# Helical minibinder variants against the lactose-specific IIA component

A helix-borne phenylalanine, flanked by methionine and isoleucine side chains, marks this site on the lactose-specific IIA component of the phosphotransferase system (PTS) from Bacillota. Farther along the same helix, the surface turns polar and acidic.

Target sequence: MTKEDVQMLAFQMISLAGNAMDCFYNSLLEKQQGNQQQSDELFEEGEKNLNECHQIQTNLIQEETRGGELPYSLIMTHAQDHFTNALNWKMMVKLLMNDKT

Starting minibinder, 94 residues: NNSSSGSPAGRRAKRIRYRAQSFLNATIAIFAYLPQYVSPEIIKLMEETKTSDDPIEAARKLYEKLKSIGSDEELFQYALEVVEKMLKDLEALQ

Computed backbone of the complex, before any changes:
């Protein structure tokens, strides 16, 4: 895998994870305003974007596990932070929407 | 209160606004790695995407301005490709 390949994947991950975070946040806002259908649609869109981002991350892990070389990229480090943030936003929003336990 | 924010047209306009904001946020995050291309005019177009009454057209103007830079730098080309994909997704909401 080339450094250029990693940089392209990083930009794709930033877009997907960022869109997922925004979708989860806006899903919570819509539910709090009583707009349940719009809330559900936004949450589903967020999950779709997060799953696509997760596929990219899974493929990178598989490449490294098979002994492939993953060139270092600061952009990829940021992209992986975005992915983690999107996962955290999903879990936090689900907690706030469904139950206060 | 209710200037029909719950109407089908009102919900669609709100959905477009959310998606345009997401387009803008992602574009800003990506071009943070390409600051040499972020001119005052680009910054103005970014603000218009946030505030415009026609956010899809504002997003198109931002994309077209970025494209017009015409850099052959590979990192720029990758960034532009991702922004183009996001614009197409935004346009699909019309």
């Amino acid at each position: 895998m080339t450094k250029e390949d990693v940089q392209m994947l990083a930009f794709q991950m930033i877009s997907l994870a960022g869109n997922a975070m925004d979708c989860f946040y806006n899903s919570l806002l819509e539910k709090q305003q009583g707009n349940q259908q719009q809330s559900d649609e936004l949450f589903e869109e967020g999950e779709k974007n997060l799953n696509e981002c997760h596929q990219i991350q899974t493929n990178l892990i598989q490449e490294e596990t098979r002994g492939g070389e993953l060139p270092y990229s600061l952009i990829m480090t940021h992209a992986q932070d975005h992915f983690t943030n999107a996962l955290n936003w999903k879990m936090m929003v689900k907690l706030l929407m469904n139950d206060k336990t | 209160n209710n200037s029909s924010s719950g109407s089908p047209a009102g919900r669609r306009a709100k959905r477009i606004r959310y998606r345009a904001q997401s387009f803008l946020n992602a574009t800003i995050a990506i071009f943070a790695y390409l600051p040499q291309y972020v001119s005052p005019e680009i910054i103005k177009l970014m603000e218009e995407t946030k505030t415009s009454d026609d956010p899809i057209e504002a997003a198109r103007k931002l994309y077209e301005k970025l494209k017009s830079i015409g850099s052959d730098e590979e990192l720029f080309q990758y960034a532009l490709e991702v922004v183009e994909k996001m614009l197409k997704d935004l346009e699909a909401l019309q």

In the starting model, binder helix 4 covered that phenylalanine, target F11, and its neighbor M8. Binder helix 1 ran from target E30 and E45, past D22, to I75 and H78. Every structure and outcome here came from computational prediction, and binding was never measured. Each mutant carried one binder substitution and was compared with the baseline, the best design up to that point.

## M86H

Binder M86, on helix 4, only grazed target S15 and N19. With histidine in its place, the modelled interface deteriorated. The mutant could not be placed reliably on the target, so no contacts explained the result. A rigid, polar ring may have fitted less easily than flexible methionine.

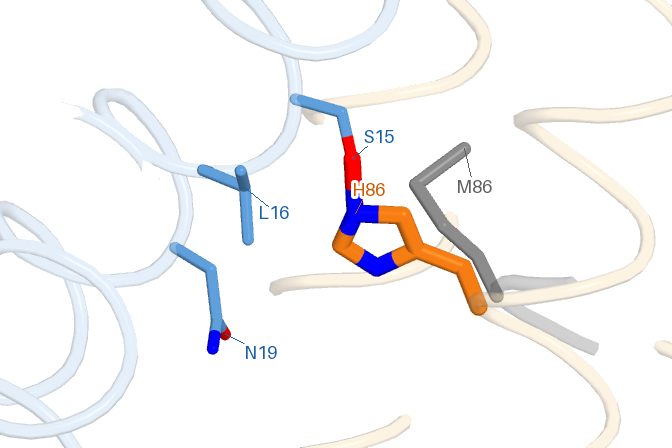
M86H near target S15, L16 and N19, with the old side chain in gray, the new one in orange and target residues in blue. Throughout, dashed lines are the polar contacts of just the one model drawn; the text counts only contacts that most of the models share.

## L75F

On helix 4, binder L75 nestled among target Q7, F11 and I75. Phenylalanine here was predicted to diminish binding. No dependable arrangement of the complex emerged. Since both side chains are hydrophobic, the ring's greater size or flat shape was the likelier problem.

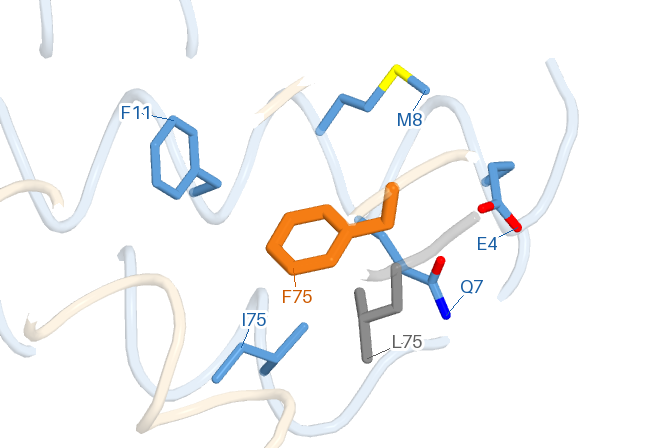
L75F with target E4, Q7, M8, F11 and I75.

## Y33H

Binder Y33, on helix 1, rested against target I75 and H78. Replacing it with histidine was predicted to boost binding greatly, and the mutant became the baseline. H33 kept both contacts and added a hydrogen bond to target H78, while binder I30 reached target I14. The new bond may have contributed, but a shorter side chain without tyrosine's hydroxyl could simply have fitted better.

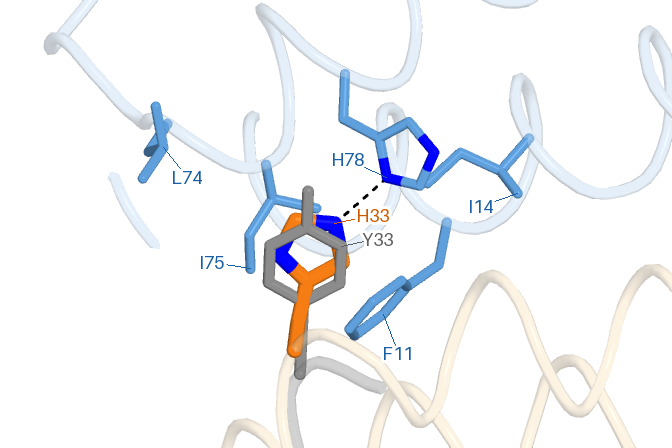
Y33H with target F11, I14, L74, I75 and H78.

## A79W

The methyl group of binder A79, on helix 4, touched target F11. Tryptophan at this position was predicted to be severely damaging. The model gave no trustworthy placement for the binder. Alanine probably let the helix approach target F11 closely, leaving no room for an indole.

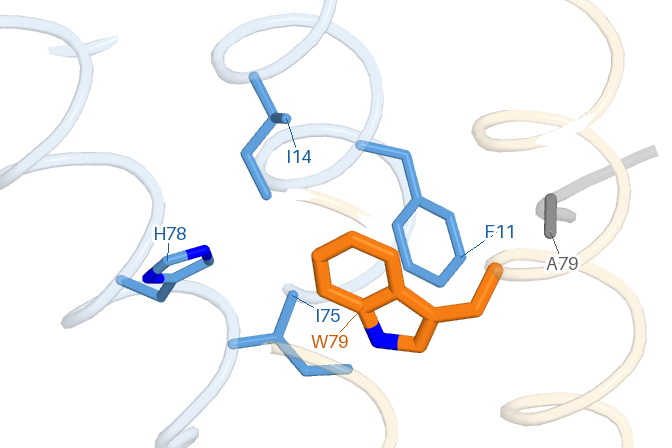
A79W with target F11, I14, I75 and H78.

## Y18W

Binder Y18, on helix 1, lay across target N26, E30 and L42 and hydrogen-bonded to E30. When it became tryptophan, the modelled interface deteriorated sharply. The binder's position was left uncertain. Although still aromatic, tryptophan is wider and holds its hydrogen-bond donor elsewhere, so it may have been unable to reproduce tyrosine's fit.

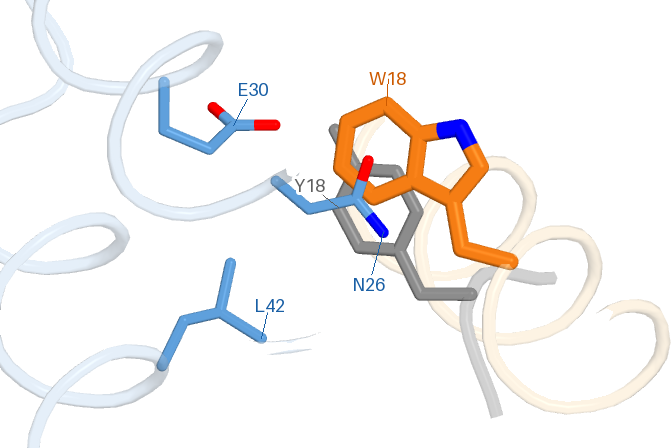
Y18W with target N26, E30 and L42.

## Y78M

Binder Y78, on helix 4, contacted target E4, M8 and F11. Methionine was predicted to be highly advantageous and was carried forward, making the baseline Y33H+Y78M. M78 touched the same target residues, and binder I30 lost its contact with target I14, so the contacts alone did not explain the gain. A flexible, nonpolar chain plausibly conformed to target M8 and F11 better than a rigid phenol.

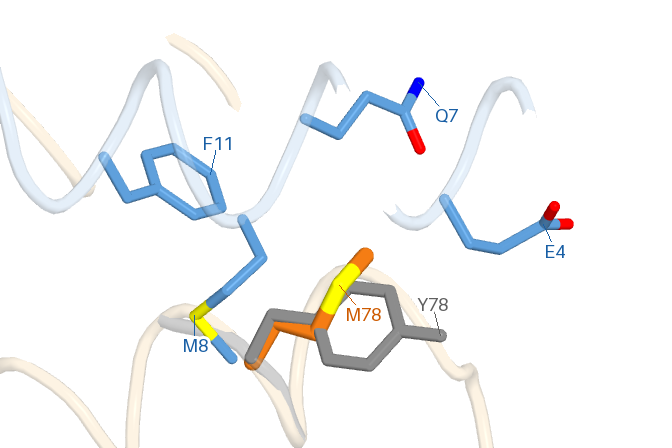
Y78M with target E4, Q7, M8 and F11.

## H33F

Binder H33 leaned on target I75 and H78, hydrogen-bonding to the latter. Phenylalanine was predicted to be tolerated, with essentially no change, and histidine stayed in the baseline. F33 retained both neighbors without the hydrogen bond. This suggested that the bond was dispensable, and that the earlier gain owed more to removing tyrosine's hydroxyl.

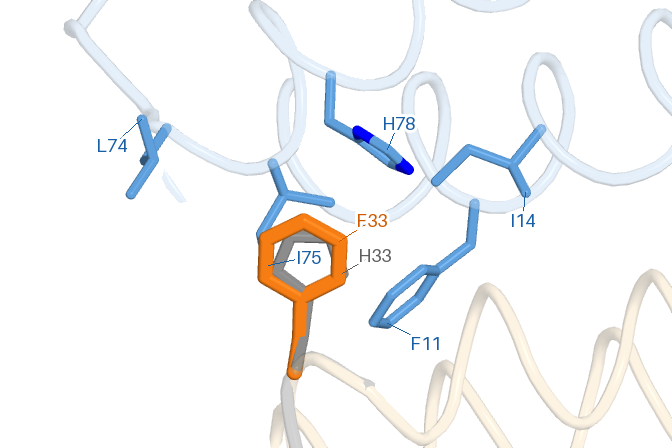
H33F with target F11, I14, L74, I75 and H78.

## V82A

Binder V82, on helix 4, sat against target F11. Trimming it to alanine was predicted to impair binding severely. A82 scarcely reached the ring, and a new contact between binder M86 and target S15 did not compensate. Removing valine's branches probably left a gap in the hydrophobic cover over target F11.

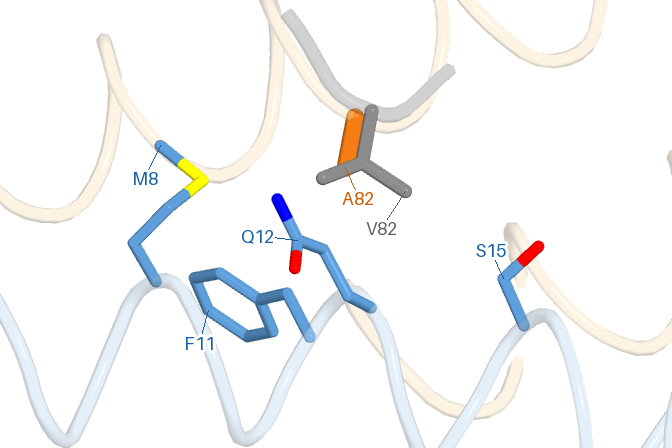
V82A with target M8, F11, Q12 and S15.

## V82W

The same binder valine, still touching target F11 in the baseline, was enlarged to tryptophan. The modelled interface deteriorated greatly. W82 contacted target F11, Q12 and S15 and hydrogen-bonded to S15, and further contacts appeared, including binder A26 with target S15. However, binder M78 came off target F11, binder L75 left target Q7, and binder S22 lost its packing against target D22. The indole apparently made its own contacts by displacing more useful ones.

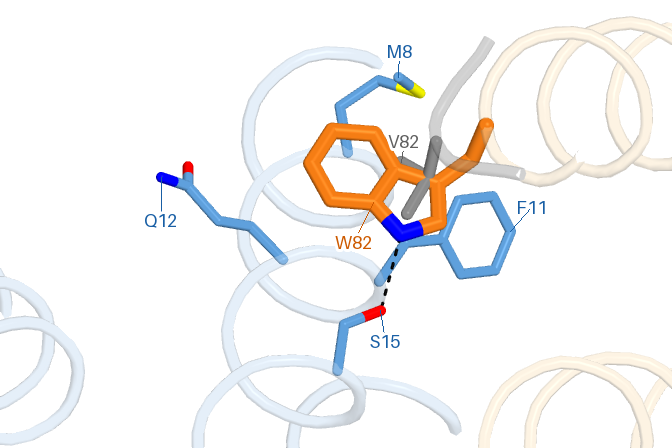
V82W with target M8, F11, Q12 and S15.

## Y18K

Lysine replaced binder Y18, whose ring spanned target N26, E30 and L42 and whose hydroxyl bonded to E30. The substitution was predicted to be very damaging. No reliable complex was obtained. Lysine could in principle pair with the glutamate, but its thin, mobile chain probably could not supply the ring's broad surface.

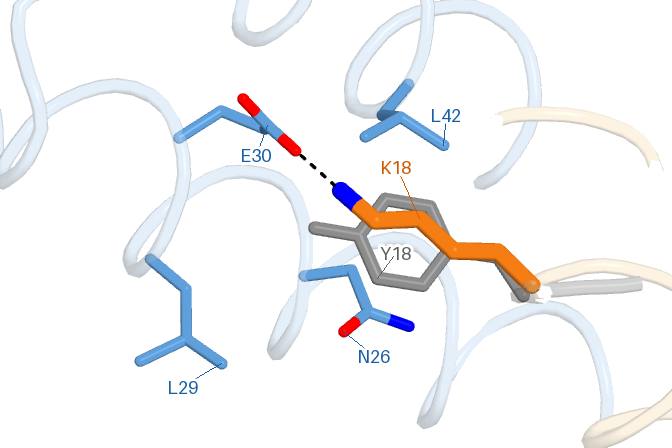
Y18K with target N26, L29, E30 and L42.

## L75Y

Binder L75, lodged between target Q7, F11 and I75, was changed to tyrosine. This was predicted to diminish binding drastically. As with phenylalanine, the model could not settle where the binder belonged. Together, the results suggested a space suited to a branched aliphatic chain and too confined for these rings.

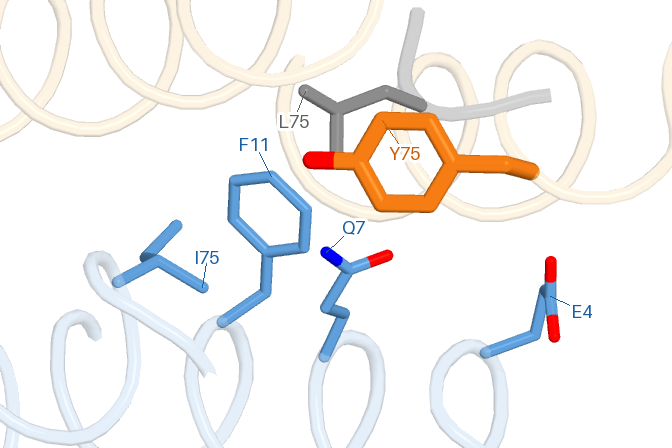
L75Y with target E4, Q7, F11 and I75.

## Y18R

Arginine took the place of binder Y18, which touched target N26 and L42 and both touched and hydrogen-bonded to target E30. The modelled interface deteriorated markedly. R18 stayed against N26 and L42 and formed a salt bridge with E30, but no longer packed against that glutamate. An ion pair evidently did not make up for tyrosine's fit, perhaps because ordering and desolvating arginine is costly.

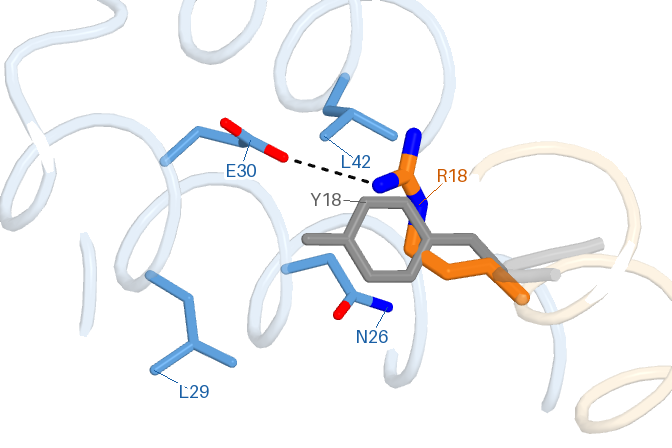
Y18R with target N26, L29, E30 and L42.

## I30L

Binder I30 met target F11 from helix 1. Its isomer leucine was predicted to impair binding. L30 kept that contact and also reached target I14, while binder M78 gained target Q7. These additions did not explain the decline, though moving the branch point may have worsened the fit against the target's ring.

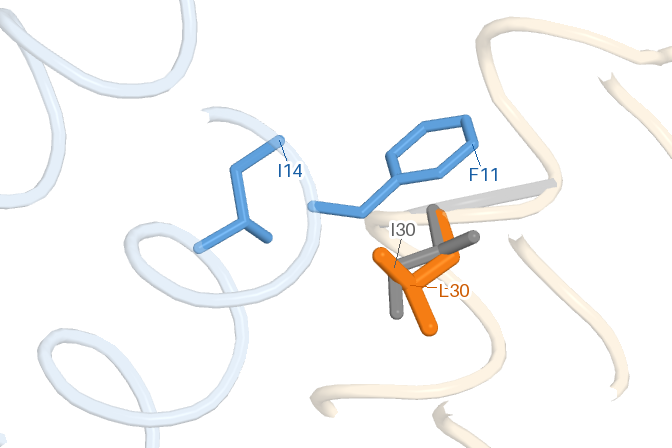
I30L with target F11 and I14.

## E74K

Binder E74, on helix 4, lay close to target E4, which is also negatively charged. Lysine was predicted to improve binding, and the baseline became Y33H+E74K+Y78M. K74 lay alongside target E4 and formed a salt bridge with it. The likely benefit was twofold: a repulsion disappeared and an attraction took its place.

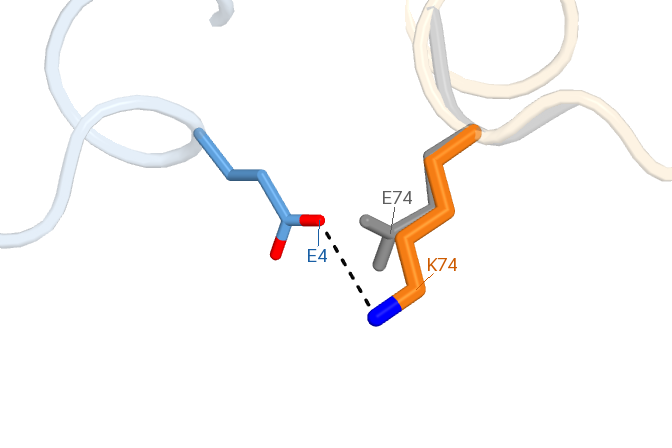
E74K with target E4.

## N25K

Binder N25, on helix 1, donated a hydrogen bond to target D22. With lysine there, the modelled interface held about level, so asparagine was retained. K25 made close contact and a salt bridge with target D22, while binder R19 lost its packing against target E45. Exchanging one workable polar interaction for another seemed to offer little net gain.

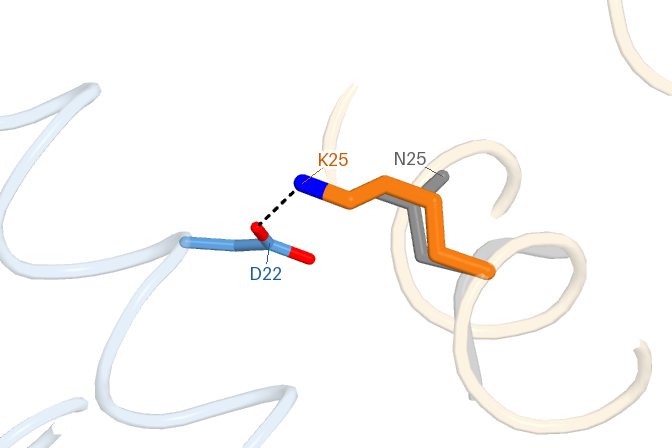
N25K with target D22.

## S22D

Binder S22, on helix 1, hydrogen-bonded to target N19 and D22 and sat snugly against the latter. Aspartate was predicted to be strongly damaging. It touched both target residues but made neither hydrogen bond, and it brought its carboxylate next to the target's own. Charge repulsion and the loss of serine's donor probably acted together.

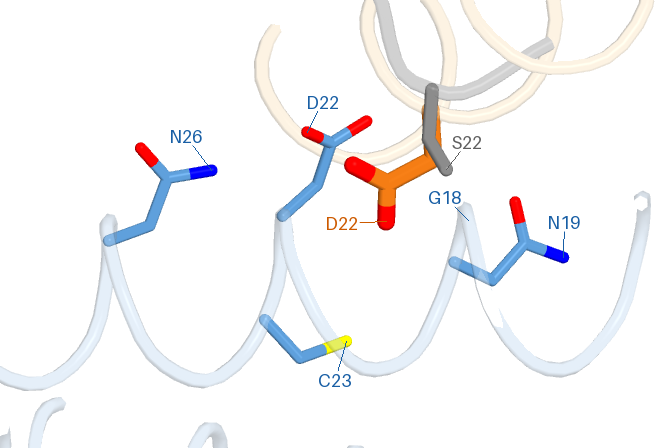
Binder S22D with target G18, N19, D22, C23 and N26.

## E81K

Binder E81, on helix 4, lay against target M8. Reversing its charge with lysine was predicted to be tolerated, without appreciable benefit, and glutamate remained. K81 kept the same contact. Either residue could presumably offer its methylene groups to the uncharged methionine, making the terminal charge unimportant.

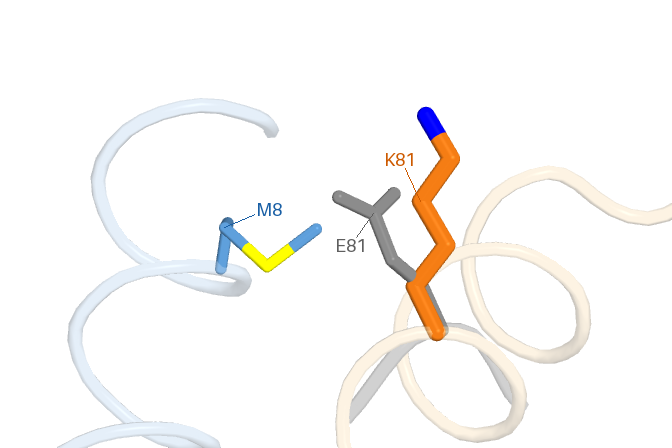
E81K with target M8.

## Y18R, revisited

Binder Y18 still covered target N26, E30 and L42 and bonded to E30 when arginine was substituted again, now with K74 present. The change was predicted to diminish binding, though less severely than on the earlier baseline. R18 kept all those neighbors and formed a salt bridge with target E30, but binder S22 lost its hydrogen bond to target N19. Across both backgrounds, tyrosine's shape and hydroxyl appeared more useful than a complementary charge.

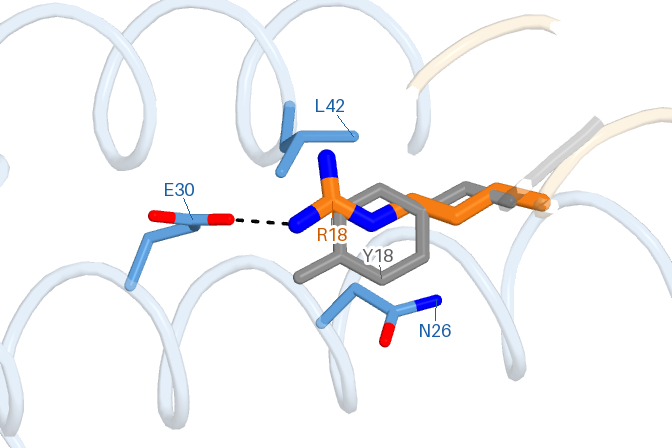
Y18R with target N26, E30 and L42.

## The resulting design

The best design overall was Y33H+E74K+Y78M. Its interface was modelled with confidence, and it was predicted to bind far better than the start.

Final sequence: NNSSSGSPAGRRAKRIRYRAQSFLNATIAIFAHLPQYVSPEIIKLMEETKTSDDPIEAARKLYEKLKSIGSDEKLFQMALEVVEKMLKDLEALQ

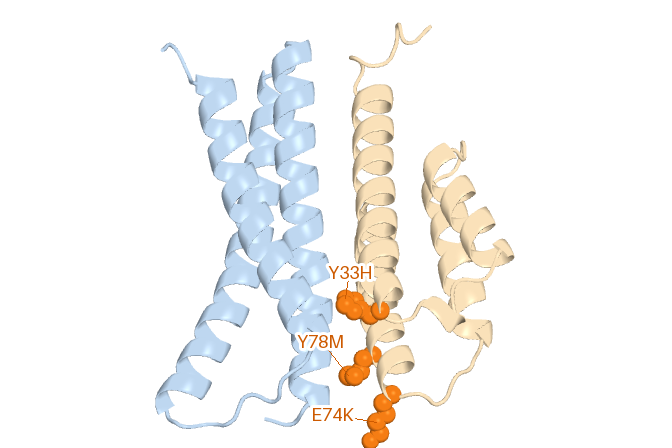
The whole final complex, with the target in pale blue, the binder in pale orange and the side chains that differ from the start as orange spheres.

## What this target wants from a binder

The predictions favored a closely fitted hydrophobic collar around target F11, formed by binder I30, L75, M78, A79 and V82. Aromatic residues fared worse at binder positions 75, 78, 79 and 82. Position 82 called for an intermediate size, with valine far ahead of alanine and tryptophan, and position 30 preferred isoleucine to leucine. Beside target I75 and H78, binder position 33 suited a ring without a hydroxyl, either histidine or phenylalanine. Methionine was preferred to histidine at binder position 86.

On the polar stretch, the predictions favored neutral hydrogen-bonding side chains: binder Y18 against target N26, E30 and L42, and binder S22 against target N19 and D22. Tryptophan, lysine and arginine all fell short of that tyrosine. Lysine helped at binder position 74, opposite target E4, but made little difference at positions 25 and 81.

The models argued against placing acidic side chains next to target E4 or D22, crowding or hollowing out the collar around target F11, and giving up a well-fitted side chain merely to gain a salt bridge or extra contacts.